Scientist: The target is a bacterial DUF4258 domain-containing protein.

Target sequence: MLEIADLQALCADETIALTGHVLARMRQRGIRYTDIKHTIQTGEIIEQYATDYPYPSCLISSVDLHIVCGIGNGVLYIITAYRPSAEKWEADGKTRRS

Starting minibinder: SEERRRRLLEILRELARIVAEVEGMSEEKVYEKYMEYAKNESPNVIHEVLKDIYAAAQYINREYFPGGDEEIKRRLEKIKKKLQ

A model of the two together, with the target as the first chain:
Amino acid sequence: MLEIADLQALCADETIALTGHVLARMRQRGIRYTDIKHTIQTGEIIEQYATDYPYPSCLISSVDLHIVCGIGNGVLYIITAYRPSAEKWEADGKTRRS
Amino acid sequence: SEERRRRLLEILRELARIVAEVEGMSEEKVYEKYMEYAKNESPNVIHEVLKDIYAAAQYINREYFPGGDEEIKRRLEKIKKKLQ
């Protein structure tokens, strides 16, 4: 399982990986790179995806922003980032609606 | 090799099809965007791009369908085996 402290330790320009695909989606969603770093530093892990390929990953929430990320070979991979919708998430940004 | 490149681009289309199905988008538009990341790249670079797309696809399946759609999971599992 991923630990928030391990993610925060890799939350730096030299250890974060962002692909062109992720960057394009961030631009569509009005999400800045600094928003990513802030959310990892202040948010909490709300779901674990321990068996995900190619790396174990997790969902981090700061209420207003969700980040899916994982760790491989000392690199923090940003898999996706989005603002949770009220259709799928409670106002706390951390509880899935049933 | 050119054969490896061809096989990796077939996987790219399979992933584009899955993403398009999950997000309700045109398969051709998704594939075209992914090809922009892959064209003129070596097979090793294409392979890394596919792993990134795979990671995103498995997540959005769970986000759009509670627990993830089982048929899409099976298709993703087959793709994972090709990438390993």
């Amino acid at each position: 399982m991923l630990e928030i402290a391990d993610l925060q330790a890799l939350c730096a320009d030299e250890t974060i990986a962002l692909t062109g695909h992720v960057l394009a989606r961030m631009r569509q969603r009005g999400i800045r790179y600094t928003d990513i770093k802030h959310t990892i530093q202040t948010g909490e892990i709300i779901e674990q995806y321990a068996t995900d390929y190619p790396y174990p990953s997790c969902l981090i929430s700061s209420v207003d922003l969700h980040i899916v990320c994982g760790i491989g070979n000392g690199v923090l991979y940003i898999i996706t980032a989005y603002r949770p919708s009220a259709e799928k998430w409670e106002a706390d940004g951390k509880t899935r609606r049933s | 090799s050119e054969e490896r490149r061809r096989r990796l681009l077939e996987i790219l289309r399979e992933l584009a099809r899955i993403v398009a199905e999950v997000e309700g988008m045109s398969e051709e538009k998704v594939y075209e965007k992914y090809m922009e990341y892959a064209k003129n790249e070596s097979p090793n670079v294409i392979h890394e791009v596919l792993k990134d797309i795979y990671a995103a696809a498995q997540y959005i399946n769970r986000e759009y369908f509670p627990g993830g759609d089982e048929e899409i999971k099976r298709r993703l599992e087959k793709i994972k085996k090709k990438l390993q």

Colleague: All the structures and binding outcomes here are predicted rather than measured.

Scientist: Could E23M/K51G in the binder weaken the interaction with the target?

Colleague: Yes, it likely weakens it greatly. Binder E23, in helix 1, forms a salt bridge with target R25, and K51, in helix 3, rests against target Y53 and P54. The variant cannot be placed reliably. Losing the charge, the packing or both may be responsible.

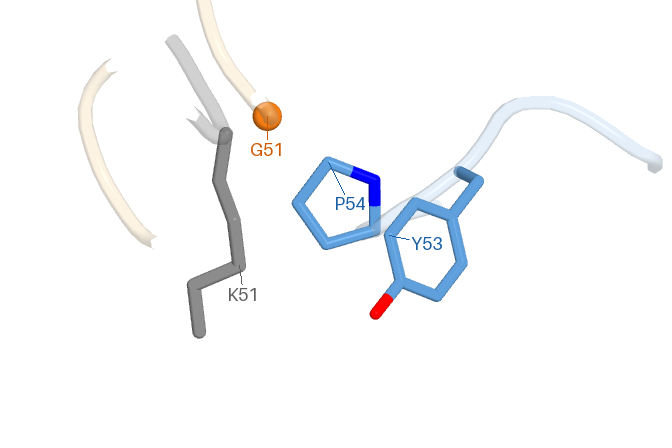
Binder K51G beside target Y53 and P54, with the old side chain gray, the new residue orange and the target blue. Throughout, dashed lines are the polar contacts of just the one model drawn; the text counts only contacts that most of the models share.

Scientist: Were the binder to carry Y59L/E63W instead, how would it fare?

Colleague: Likely far worse than the start. In helix 3, Y59 lies against target Y49, V68, T80 and Y82, hydrogen-bonding to the last. Binder E63 hydrogen-bonds to target W89 and pairs with target R96. No dependable pose emerges, perhaps because leucine covers less surface and tryptophan lacks the charge.

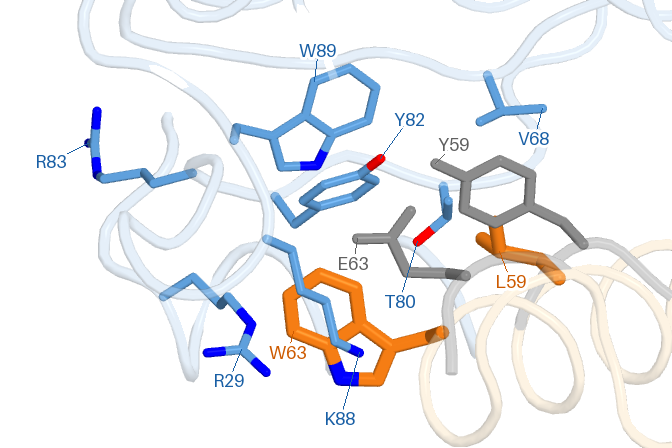
Binder Y59L/E63W among target residues including V68, T80, Y82 and W89.

Scientist: What does K51L/I60L do to the strength of the complex?

Colleague: It is predicted to strengthen it, making this the parent sequence for the next round. L51 keeps lysine's contacts with target Y53 and P54, and a nonpolar side chain may suit those rings better. Binder position 60 makes no lasting contact either way, though it could contribute. The gain comes despite binder E63 losing its bridge to target R96.

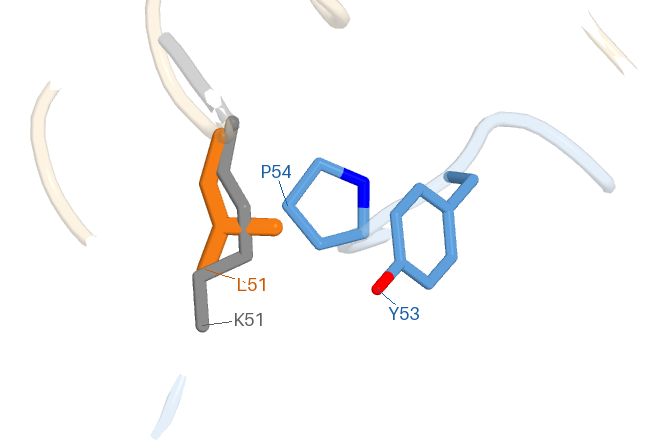
Binder K51L beside target Y53 and P54.

Scientist: Imagine adding Y37H/D52G to that parent sequence. How would affinity compare?

Colleague: Predicted affinity is much higher, and both mutations carry forward. H37, in helix 2, touches target G20 and H21 as tyrosine does. Binder D52 sits against target T19, whereas glycine only grazes target H21. Binder M25 and Y34 now reach target R25 and H21 respectively, and the bridge to target R96 returns. Less bulk at either position may let the surfaces settle together.

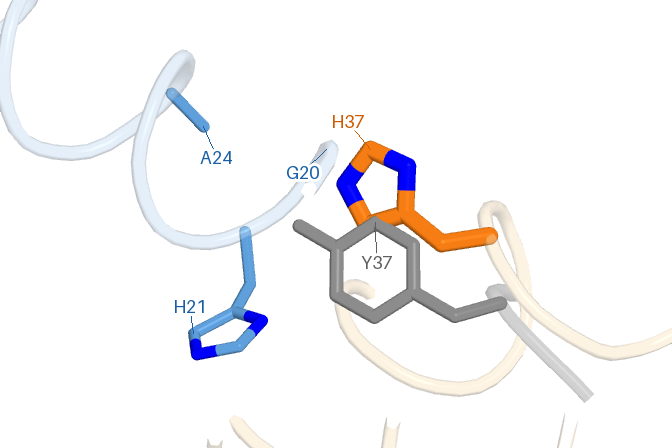
Binder Y37H near target G20, H21 and A24.

Scientist: True or false: Q58L would favor binding.

Colleague: False; it should strongly disfavor it. Q58, in helix 3, leans on target D52 and hydrogen-bonds to the backbone of target Y53. Leucine cannot make that bond, which may explain why the variant finds no convincing placement.

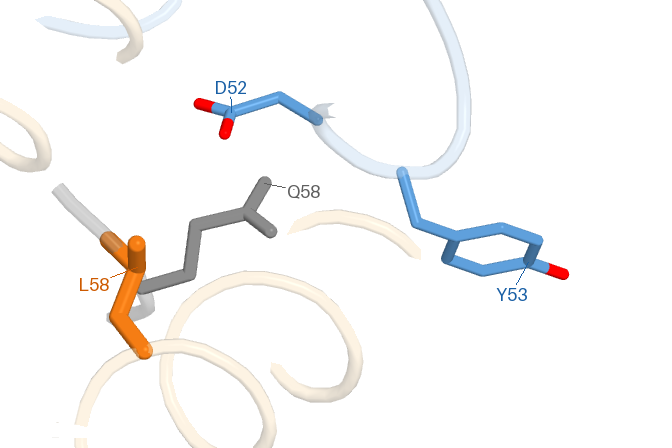
Binder Q58L, overlaid on the parent's pose, near target D52 and Y53.

Scientist: Could H37L/A56V weaken the interaction?

Colleague: Yes, likely by a lot. L37 keeps histidine's contact with target G20 but loses target H21. Binder A56, in helix 3, skims target I79, while valine presses on target H21. Binder M25 also leaves target R25. The fit against this target helix may be disturbed by either mutation.

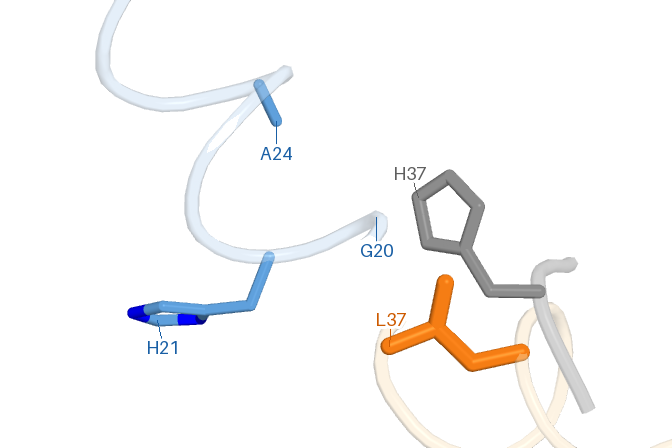
Binder H37L near target G20, H21 and A24.

Scientist: How would the parent sequence fare with M25A/R62N?

Colleague: Likely much worse. Binder M25, in a loop, touches target R25, while R62, in helix 3, lies on target Y49 and forms a salt bridge with target D52. The new pose is uncertain, but both replacements shorten the reach, and asparagine has no charge.

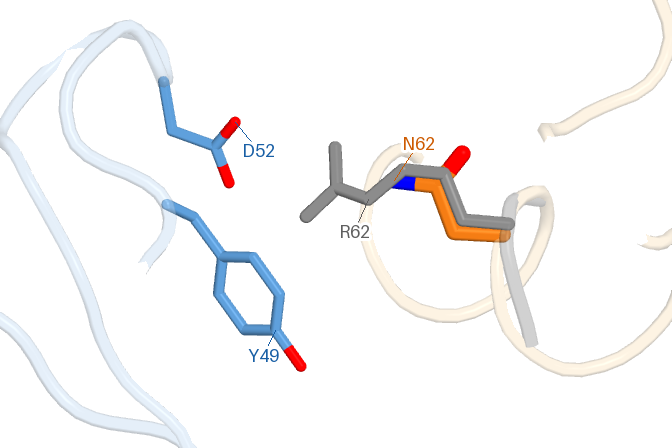
Binder R62N, overlaid on the parent's pose, near target Y49 and D52.

Scientist: What does Y59F do to the complex?

Colleague: It should strengthen it, and it joins the parent sequence. Phenylalanine gives up the hydrogen bond to target Y82 but still nestles among target Y49, V68, T80 and Y82. That suggests the ring matters more than the hydroxyl.

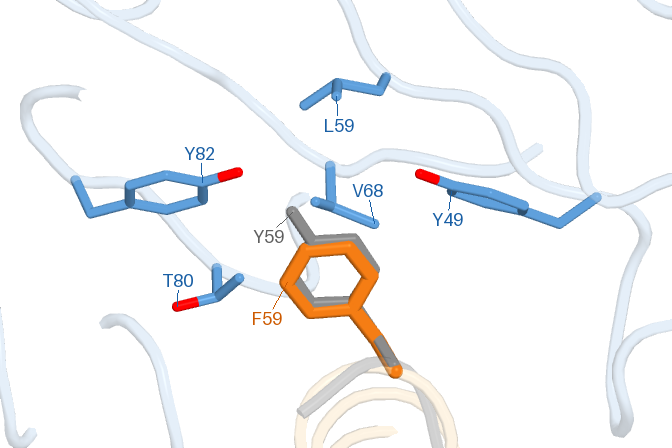
Binder Y59F among target Y49, L59, V68, T80 and Y82.

Scientist: Imagine a version differing only by H37M. How would its affinity compare?

Colleague: It is expected to be lower. In this parent, H37 contacts target G20 and L23, while methionine contacts target G20 and H21. A compact polar ring may fit better than a flexible chain, though the contacts alone don't settle it.

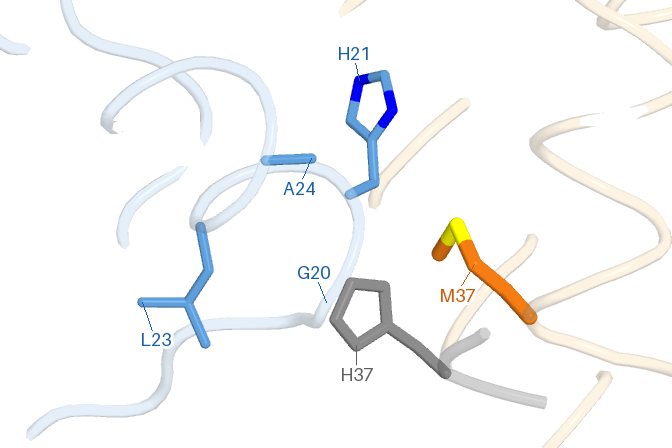
Binder H37M near target G20, H21, L23 and A24.

Scientist: True or false: L51V/R62N would favor binding.

Colleague: False; predicted binding is far weaker, with no trustworthy pose. Valine may fall short of target Y53 and P54, which leucine reaches, and asparagine cannot replace arginine's salt bridge to target D52. Both variants containing R62N fare badly, but neither isolates it.

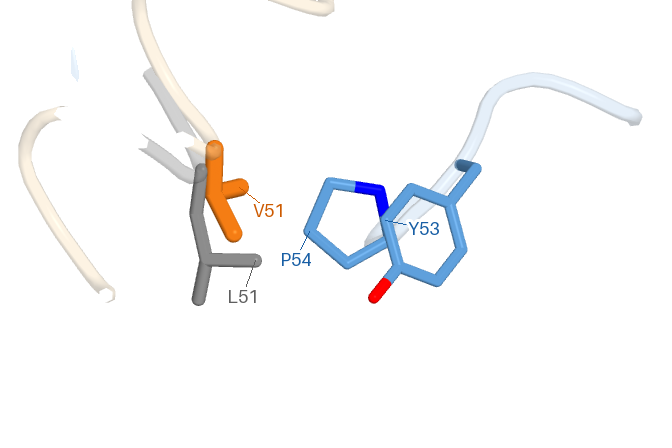
Binder L51V beside target Y53 and P54.

Scientist: Could V30A/K33E weaken the interaction?

Colleague: Unlikely; it should strengthen it, and both helix 2 mutations are kept. V30 only brushes target R25, and alanine has no steady partner. K33 hardly reaches target A24, whereas glutamate rests on it, pairs with target R25 and hydrogen-bonds to target Q28. Binder E36 also gains a salt bridge with target R27. An acid plausibly suits this arginine-rich helix, although V30A may contribute.

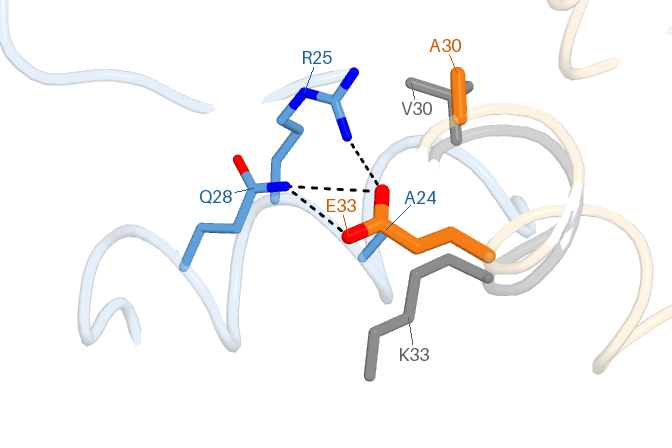
Binder V30A/K33E near target A24, R25 and Q28.

Scientist: Were this parent to carry E63W/Q84W, how would it fare?

Colleague: Likely far worse. E63 has a backbone hydrogen bond with target K88 and a salt bridge with target R96. Tryptophan lies against target Y82 and K88, hydrogen-bonding to the former, but forfeits the bridge. At the binder's end, W84 retains little of glutamine's contact with target Y53. The bridge to target R27 also goes, and the new packing apparently cannot compensate.

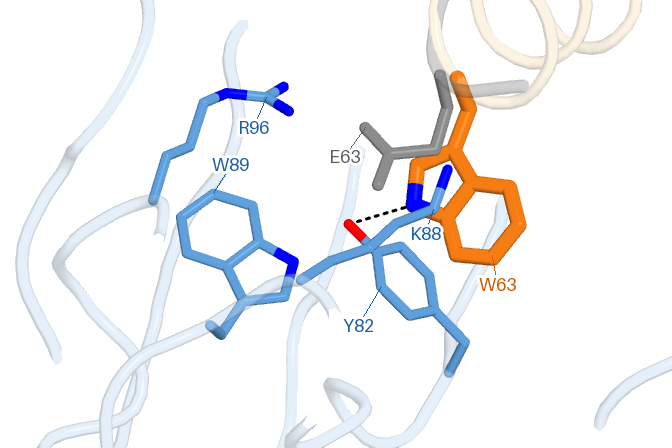
Binder E63W near target Y82, K88, W89 and R96.

Scientist: What does E23H/L51M do to binding strength?

Colleague: It is predicted to reduce it. E23 pairs with target R25 and R29, while histidine holds neither. M51 keeps target P54 but loses target Y53. Binder H37 gains target H21, but other links to target A24, H21 and R27 disappear. Lost charge and poorer packing could both matter.

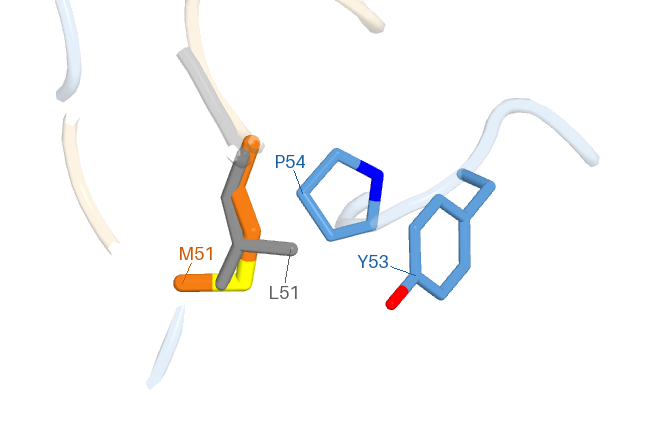
Binder L51M beside target Y53 and P54.

Scientist: Imagine the parent sequence with only F59Y. How would affinity compare?

Colleague: Predicted affinity is roughly unchanged, so F59 stays. Tyrosine keeps the same neighbors and restores the hydrogen bond to target Y82. That bond again brings no evident benefit, but the contacts don't explain why phenylalanine's earlier advantage is absent here.

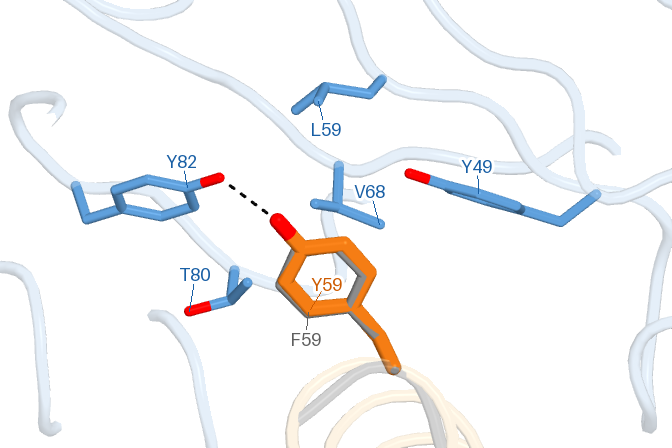
Binder F59Y among target Y49, L59, V68, T80 and Y82.

Scientist: True or false: V19I/E33H would favor binding.

Colleague: False; it should weaken it sharply. In helix 1, V19 grazes target H21 and R25, and isoleucine only the latter. H33 still touches target A24 but loses glutamate's bonds to target R25 and Q28. Contacts with target L23 and R27 also go. This supports an acid at binder position 33, without clearing V19I.

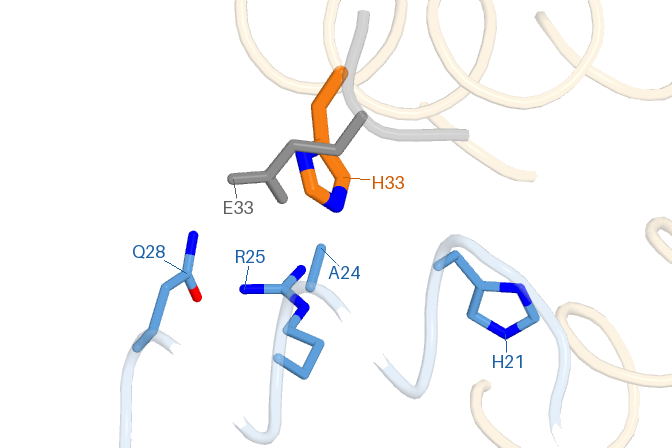
Binder E33H near target H21, A24, R25 and Q28.

Scientist: Could F59R weaken the interaction?

Colleague: Yes, likely severely. Arginine keeps the ring's contacts with target Y49 and V68 but not with target T80 and Y82. It pairs with target D52, while binder R62 loses both that partner and target Y49. The bridge to target R27 is lost too. The new charge seems to compete with R62 while leaving the patch partly uncovered.

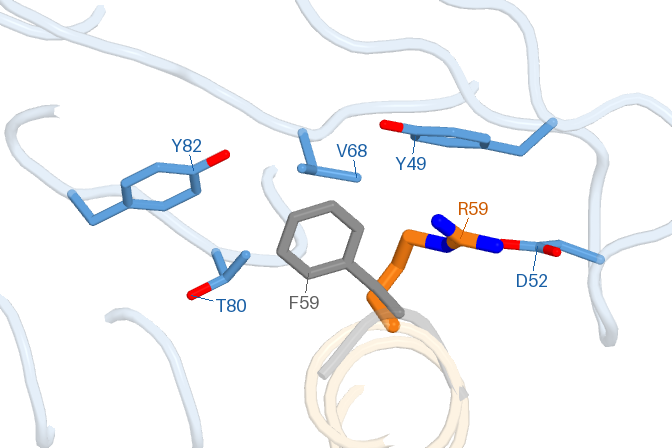
Binder F59R among target Y49, D52, V68, T80 and Y82.

Scientist: How would the binder fare with E63W/L83Y?

Colleague: Likely much worse than the parent sequence. W63 again trades the bridge to target R96 for contact with target Y82 and K88. In helix 4, Y83 meets target Y53 more fully than leucine does, but binder Q84 loses it, and contacts with target A24 and R27 vanish. E63W is a recurring suspect, though it never appears alone.

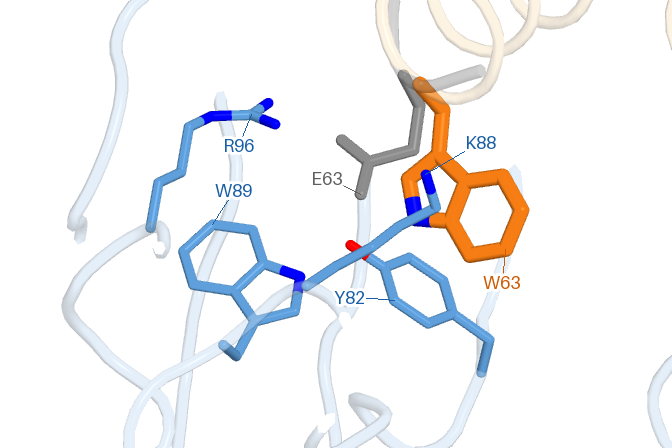
Binder E63W beside target Y82, K88, W89 and R96.

Scientist: Which design comes out best overall?

Colleague: The one carrying V30A/K33E/Y37H/K51L/D52G/Y59F/I60L, which is predicted to bind far better than the start and has a confidently modelled interface.

Its sequence is: SEERRRRLLEILRELARIVAEVEGMSEEKAYEEYMEHAKNESPNVIHEVLLGIYAAAQFLNREYFPGGDEEIKRRLEKIKKKLQ

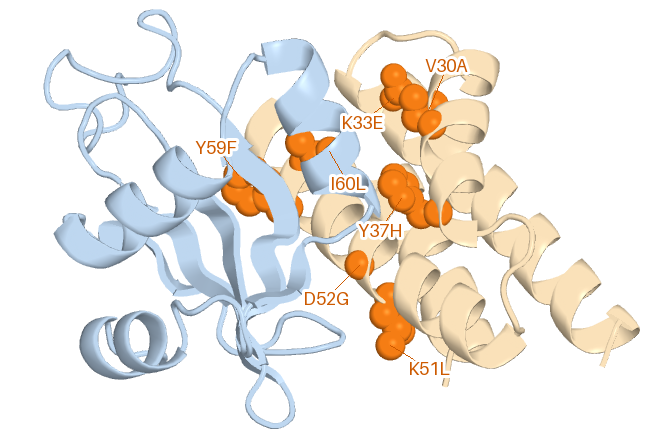
The whole final complex, with the target pale blue, the binder pale orange and side chains that differ from the start as orange spheres.

Scientist: So what does this target want from a binder?

Colleague: On binder helix 3, the predictions favor phenylalanine or tyrosine at 59 for the patch around target V68 and Y82, and glutamine at 58 for the backbone of target Y53. Paired mutations also point to leucine at 51 against target Y53 and P54, glycine at 52, arginine at 62 for target D52, and glutamate at 63 for target R96.

Facing the target helix, they favor histidine at binder position 37 and acids at 23, 33 and 36 to meet target R25, R27 and R29. They argue against arginine at binder position 59, leucine at 58, methionine at 37, and combinations that swap the salt-bridging side chains for neutral ones.